# Substitutions in a nanobody designed against a DUF2218 protein

The target was a DUF2218 domain-containing protein from Actinomycetes.

Target sequence: MTNTATATVATTAAPRYAKQLASHLGRRSEIKEIGEDIAIVLTVGECRLHSTPEALELTATADTEEDLKTVTRVVGSHLERFGQRNELAVDWNY

Starting nanobody, numbered sequentially along its chain: EVQLVESGGGLVQPGGSLRLSCTASGMTLRDYFVGWYRQAPGNQRELAATIDSIGFTDYADSVKGRFTISRDKNTVYLQMNSLKPEDTAVYYCHLTDTTVTGDLIDYWGQGTQVTVSS

A model of the two together, with the target as the first chain:
Amino acid sequence: MTNTATATVATTAAPRYAKQLASHLGRRSEIKEIGEDIAIVLTVGECRLHSTPEALELTATADTEEDLKTVTRVVGSHLERFGQRNELAVDWNY
Amino acid sequence: EVQLVESGGGLVQPGGSLRLSCTASGMTLRDYFVGWYRQAPGNQRELAATIDSIGFTDYADSVKGRFTISRDKNTVYLQMNSLKPEDTAVYYCHLTDTTVTGDLIDYWGQGTQVTVSS
């Protein structure tokens, strides 16, 4: 059974943050383009990024709850650092 | 072990300029989030400038237009122009990232003193 967590991050700069995440994490991870979405493929799971004009929507998946927490920590912390000046917070719904 | 070493602080008159440098032993700074923080006596440490892993910069409103953060592969700089007495503080270099396995990287330098006084 796949474990899933989601977050919706309110921002008008979603494409920029998605590009920042993909560029930084893509140095050590596979990046897939799926239509207009980006998937970041980590060793323990993946996170799909969907940009809208008002939000960046995140969907994290992994085979175990422990791995899911790793995916959400990696992606969430990077996004919060990129958005530090705007005080972005990533609140995951498990 | 990773060490961050700041240099370039000193005493300068109002309106003057200084350039701070931050170098790391044991790793490159280019791939990390790097920030310059400052702390005046009796105050909380506050963020002055950041440069992220892909080169985007950001600044506190109090220094915008006067300070410029930049980097090469092993050194991050803070160019400080039009210095004011209010800029007097210890300036710290901060390096951070989260690895793909979720481990926090979080290093602080020892700080360098900047004093703006006539």

All structures and effects described here came from computation, and none was measured by experiment.

## CDR2 and the target's R16–R27 stretch

The first design made S53->R in the binder's CDR2, where the serine had hydrogen-bonded to target H24 and, through a backbone contact, to R27. This form was predicted to grip the target more tightly and became the current lead. R53 hydrogen-bonded to the side chain and backbone of target S23 and lay against S23, H24 and R27. Its long reach along the helix probably outweighed the nearby positive charge of R27, although neighboring contacts also shifted.

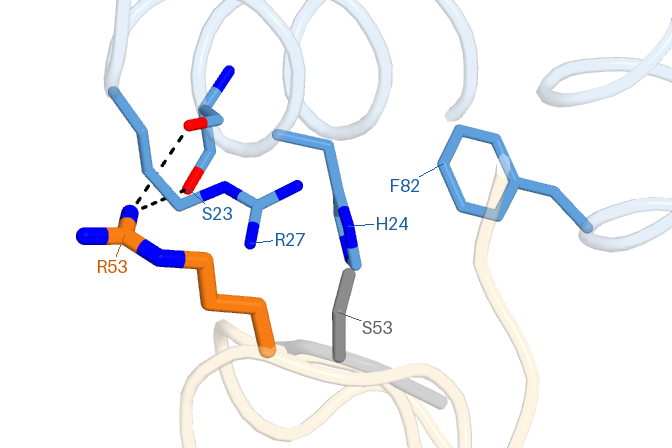
S53->R beside target S23, H24, R27 and F82, with the old side chain gray, the new one orange and target residues blue. Dashes in these pictures mark polar contacts in a single prediction; the text goes by what most predictions agree on, which may be fewer bonds.

F56->S replaced a CDR2 ring that rested on target R16 and Q20. When it was modeled, the complex was greatly destabilized, and no reliable binding arrangement emerged. Long polar side chains have nonpolar stems that an aromatic ring can cover, and serine was probably too small to do so.

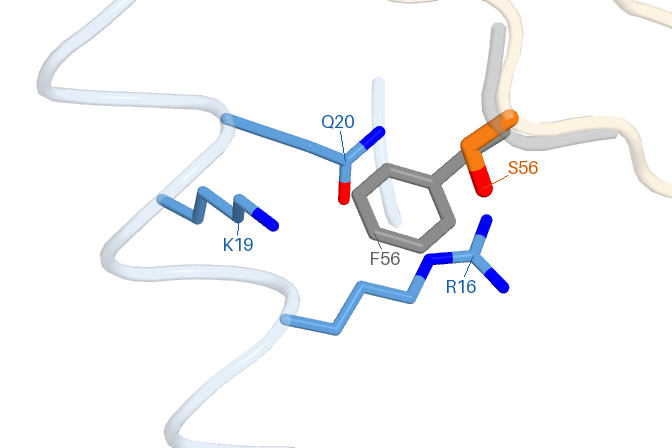
F56->S laid onto the earlier design's pose, with target R16, K19 and Q20.

R53->T shortened the arginine that spanned target S23, H24 and R27. It was predicted to weaken binding sharply, and the binder's placement became uncertain. Threonine can form hydrogen bonds, but it probably could not reach across the same stretch of helix.

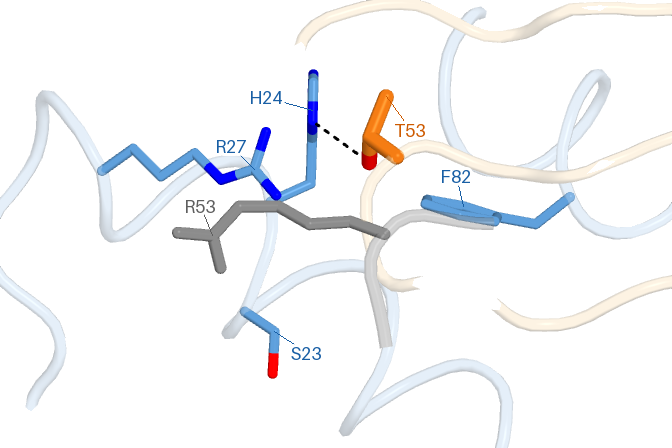
R53->T near target S23, H24, R27 and F82.

The next design combined I54->V and T57->L in CDR2. I54 had packed against target K19, Q20 and S23, while T57 only grazed R16. The variant was expected to bind far more weakly than the current lead and had no dependable pose. Lost packing at 54 or added bulk at 57 could have been responsible.

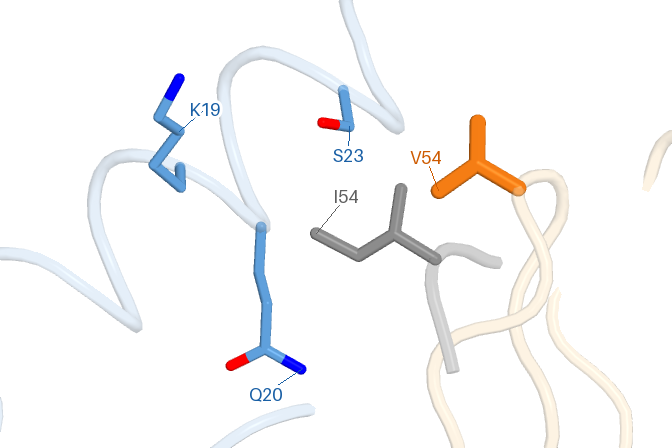
I54->V with target K19, Q20 and S23.

T50->M lengthened a CDR2 residue that made only slight contact with target Q84. The predicted effect was much weaker binding, with no well-defined complex. The old contact did not explain so large a loss, though methionine may have crowded its neighbors.

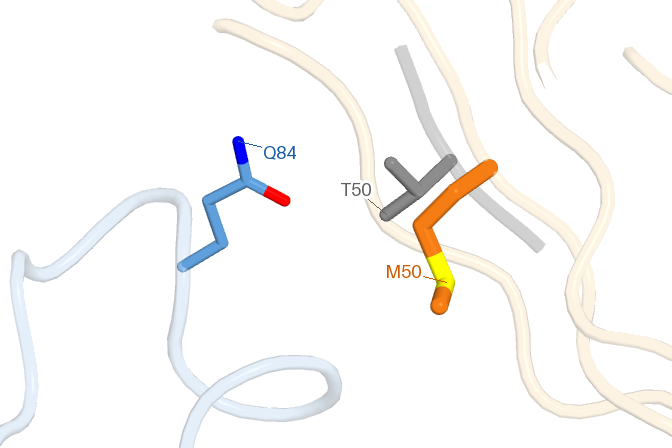
T50->M beside target Q84.

## Polar and charged contacts of CDR3 and CDR2

D97->P and G102->E were made together in CDR3. D97 had formed a salt bridge with target R27 and a hydrogen bond with H78, whereas G102 only brushed R73 and V74. This form was predicted to grip far less tightly and could not be placed reliably. Proline removed a carboxylate and restricted the backbone, but the new glutamate may also have contributed.

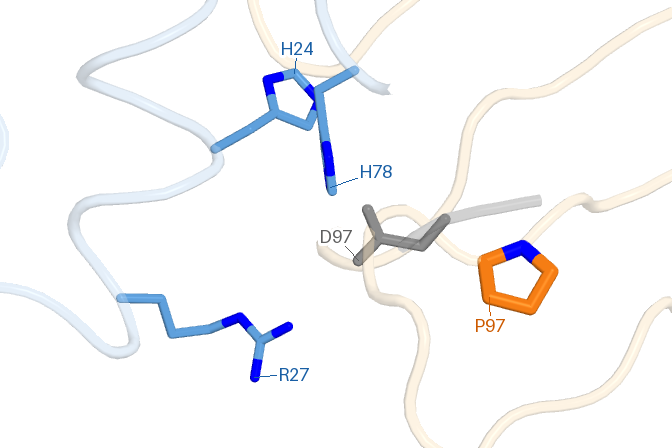
D97->P among target H24, R27 and H78.

D97->N changed the same partner of target R27 and H78 on its own. The modeled complex was strongly destabilized, leaving no trustworthy pose. Asparagine is close to aspartate in shape and still forms hydrogen bonds, so the result pointed to the negative charge as the important feature.

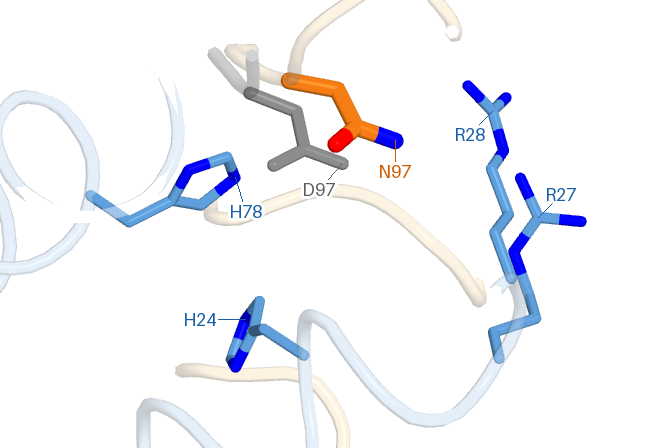
D97->N with target H24, R27, R28 and H78.

R53->S was paired with T101->N in CDR3. R53 had covered target S23, H24 and R27, and T101 had lain at the fringe of T70, R73 and V74. The pair was predicted to weaken binding, and the pose was uncertain. Returning to serine presumably gave up the arginine's reach, though the effect of N101 could not be separated out.

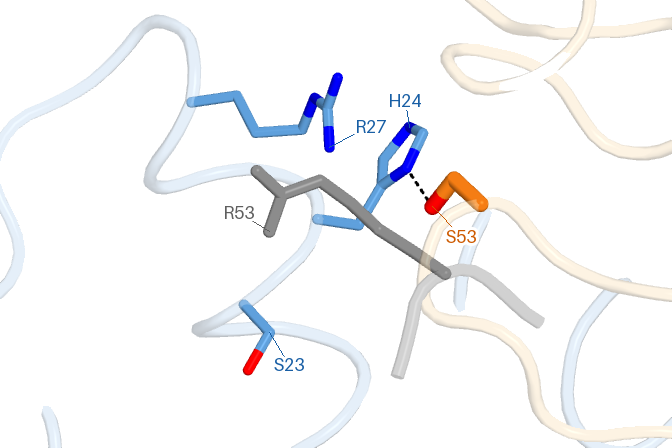
R53->S beside target S23, H24 and R27.

Another design joined R53->V to T96->D, altering both the contact with target S23, H24 and R27 and a CDR3 threonine that hydrogen-bonded to and packed against target R81. It was expected to bind more weakly than the current lead and yielded no convincing complex. Valine lacked arginine's length and polar tip. Aspartate might seem a natural partner for R81, but any benefit was hidden in this combination.

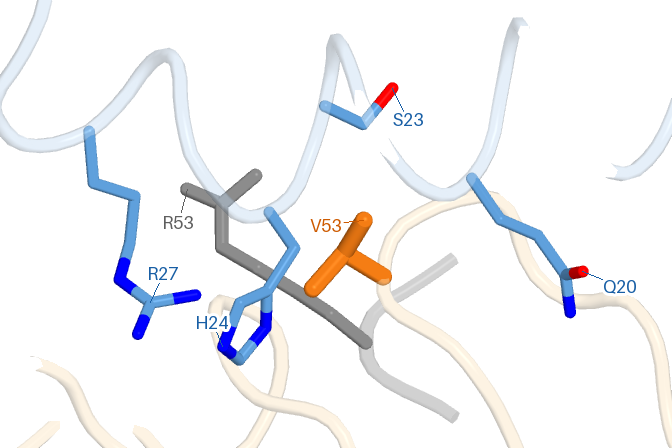
R53->V with target Q20, S23, H24 and R27.

D58->I replaced a CDR2 aspartate that formed salt bridges with target R16 and R85. The computed effect was weaker binding, and no clear pose was found. A hydrocarbon side chain between these arginines would have left their charges less well compensated.

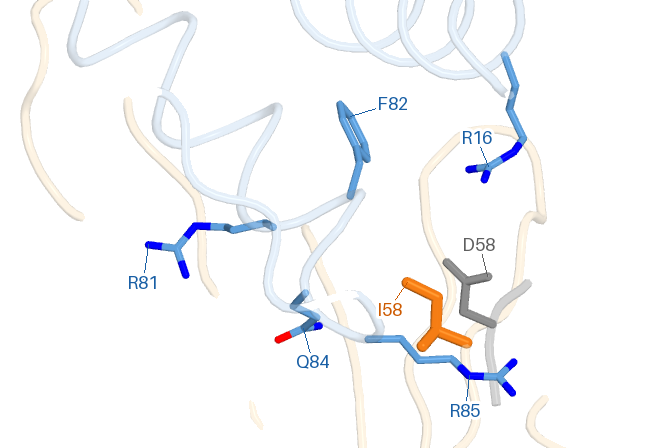
D58->I among target R16, R81, F82, Q84 and R85.

## The CDR3 tip and the surface around target R27 and R28

V100->P altered a residue at the tip of CDR3 that leaned on target R28. The proline form was predicted to grip more tightly and became the current lead, carrying R53 with it. P100 leaned on R28 too, so the contacts did not explain the gain. Proline's ring limits backbone motion and may have held the loop in a suitable shape.

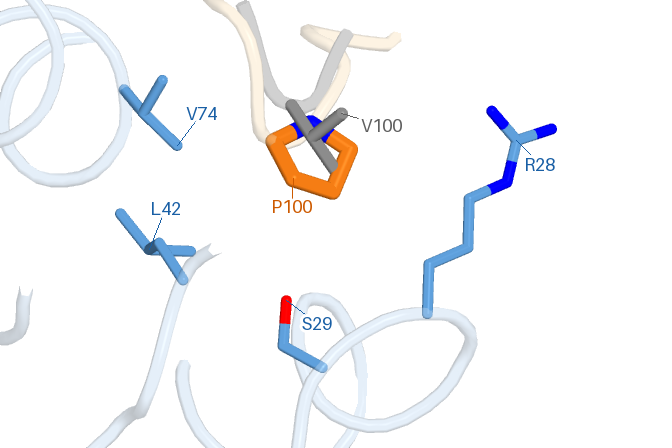
V100->P near target R28, S29, L42 and V74.

D97->G removed the binder side chain that engaged target R27 and H78. When it was modeled, the complex was severely destabilized and had no dependable arrangement. Like asparagine and proline, glycine offered R27 no negative charge, which was the simplest explanation common to these losses.

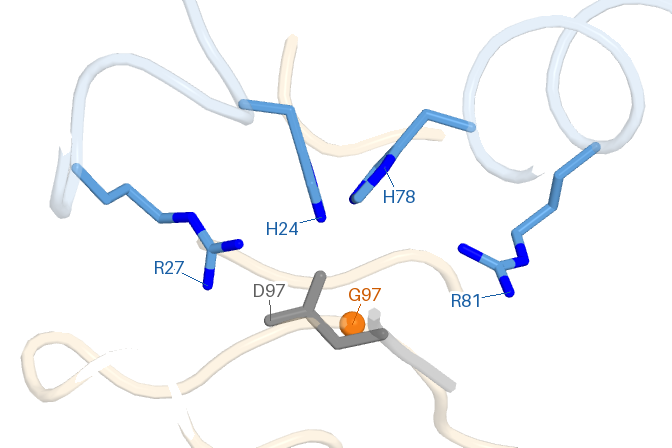
D97->G laid onto the earlier design's pose, with target H24, R27, H78 and R81.

R53->Y put an aromatic ring where the binder's arginine had hydrogen-bonded to target S23 and packed along S23, H24 and R27. It was predicted to weaken binding greatly, and the binder's position was unresolved. Size alone therefore seemed insufficient. Arginine probably suited the site by combining length, flexibility and a hydrogen-bonding tip, which none of the alternatives did.

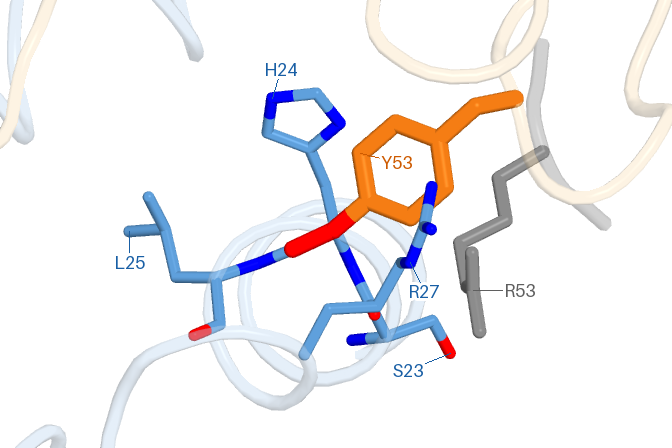
R53->Y beside target S23, H24, L25 and R27.

G102->W added a large side chain where CDR3 had made only glancing contact with target T70, R73 and V74. The variant was expected to bind more strongly than the current lead and took its place. W102 settled against target L25, R28, L42 and V74, probably burying a largely hydrophobic patch that glycine could not fill. Nearby, binder T98 traded target V74 and S77 for a hydrogen bond to H24, and binder Y32 engaged target R27.

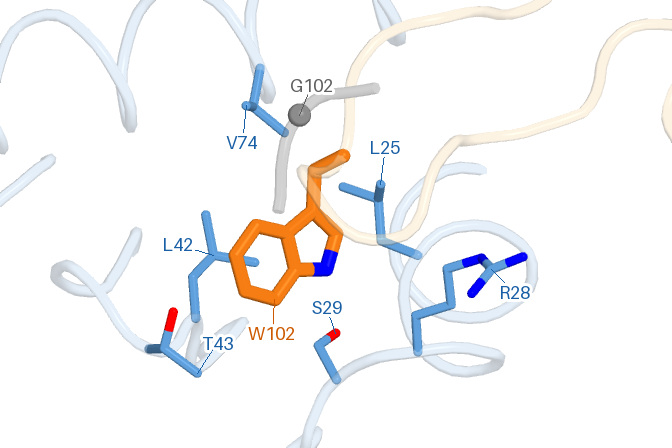
G102->W with the old binder laid onto the new pose, showing target L25, R28, S29, L42, T43 and V74.

T99->S and D103->E were conservative substitutions in CDR3. T99 had skimmed target R28, and D103 had formed a salt bridge with R73. Their predicted joint effect was stronger binding, and both entered the current lead. S99 and E103 kept the same partners, leaving the gain unexplained by contacts. The longer glutamate may have reached R73 more comfortably, but neither substitution was tested alone.

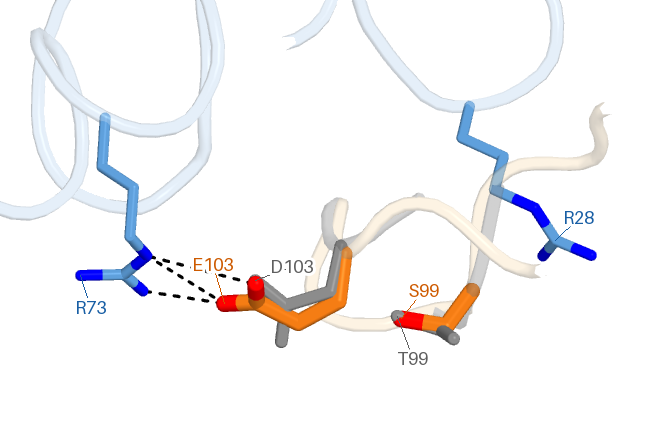
T99->S and D103->E with target R28 and R73.

## CDR1 and its neighboring loops

One design combined Y32->D in CDR1, I54->T in CDR2 and L104->I in CDR3. Y32 had hydrogen-bonded to and packed against target R27, I54 had rested on K19, and L104 on S77 and H78. This form was predicted to grip less tightly. D32 made a salt bridge with R27, T54 still met K19, and I104 additionally reached R81. However, binder R53 lost its hydrogen bond to the target S23 backbone, and binder D58 its salt bridge with R16. Those losses may have outweighed the new contacts.

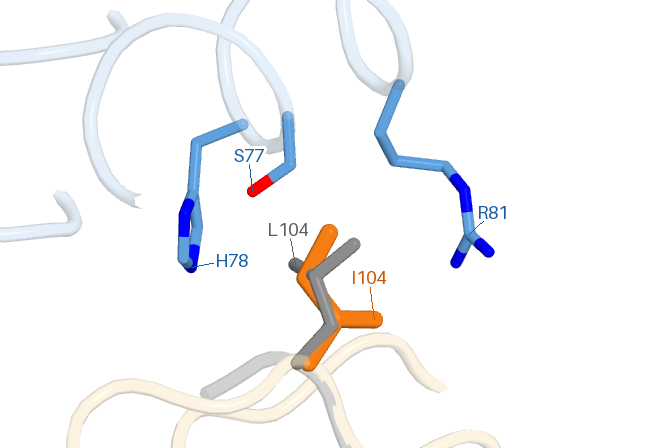
L104->I beside target S77, H78 and R81.

T57->E, T98->Q and W102->Q came next. T57 had grazed target R16, T98 had hydrogen-bonded to H24, H78 and R28, and W102 had covered R28, L42, V44 and V74. The modeled complex was greatly destabilized, with no reliable pose. Losing tryptophan's hydrophobic surface was a plausible cause, though glutamine at 98 or glutamate at 57 could also have fitted poorly.

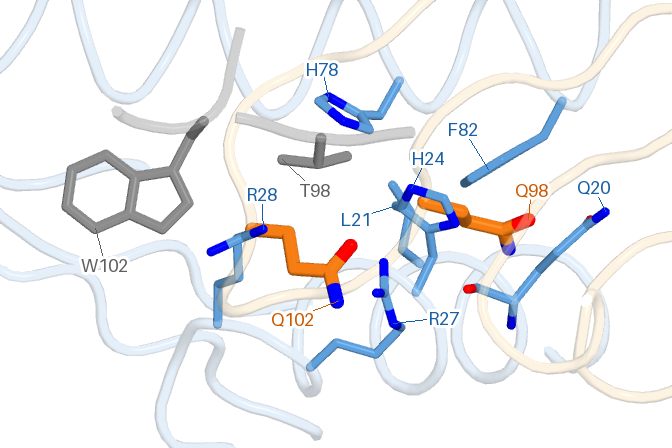
W102->Q and T98->Q laid onto the earlier design's pose, with target Q20, L21, H24, R27, R28, H78 and F82.

Y32->A and F33->L in CDR1 were combined with I54->T. Y32 had engaged target R27, F33 had packed against R81 and F82, and I54 against K19. Together they were predicted to strengthen binding, giving a new current lead. The smaller residues touched less: A32 grazed H24, L33 kept R81, and T54 skimmed K19, Q20 and S23. Meanwhile binder D31 moved against target R27 and binder D52 hydrogen-bonded to H24, which binder T98 released. Reduced bulk may have let the loops settle differently, but no single substitution could be credited, and I54->T had also appeared in a less favorable design.

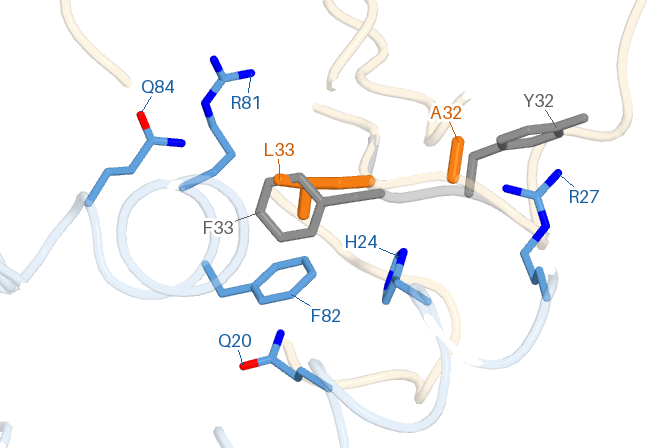
F33->L and Y32->A with target Q20, H24, R27, R81, F82 and Q84.

## The interface as a whole

That design was the best overall, with a confidently modeled interface and much stronger predicted binding than the starting nanobody. It carried Y32->A, F33->L, S53->R, I54->T, T99->S, V100->P, G102->W and D103->E.

Final sequence: EVQLVESGGGLVQPGGSLRLSCTASGMTLRDALVGWYRQAPGNQRELAATIDRTGFTDYADSVKGRFTISRDKNTVYLQMNSLKPEDTAVYYCHLTDTSPTWELIDYWGQGTQVTVSS

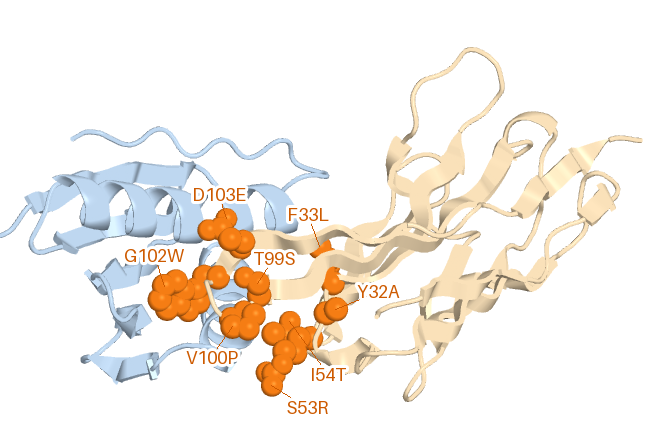
The whole final complex, with the target pale blue, the binder pale orange and side chains that differ from the start as orange spheres.

The predictions favored a binder that met this arginine-rich surface with well-placed acids. Single substitutions supported D97 opposite target R27, and D58 between target R16 and R85. In the final model, binder D61, E103 and D106 also paired with target R85, R73 and R81, respectively.

They also favored side chains that covered the target closely: arginine at binder position 53 along S23, H24 and R27, phenylalanine at 56 over R16, K19 and Q20, and tryptophan at 102 on the patch around L25, L42 and V74. Proline at 100 suited the loop beside target R28, while smaller residues at 32, 33 and 54 were supported only as a group.

The models argued against neutralizing binder D97 or D58, shrinking F56 to serine, replacing R53 with a short or aromatic residue, and lengthening T50 to methionine. An added salt bridge was not enough to improve predicted binding in a design where established CDR2 contacts were lost.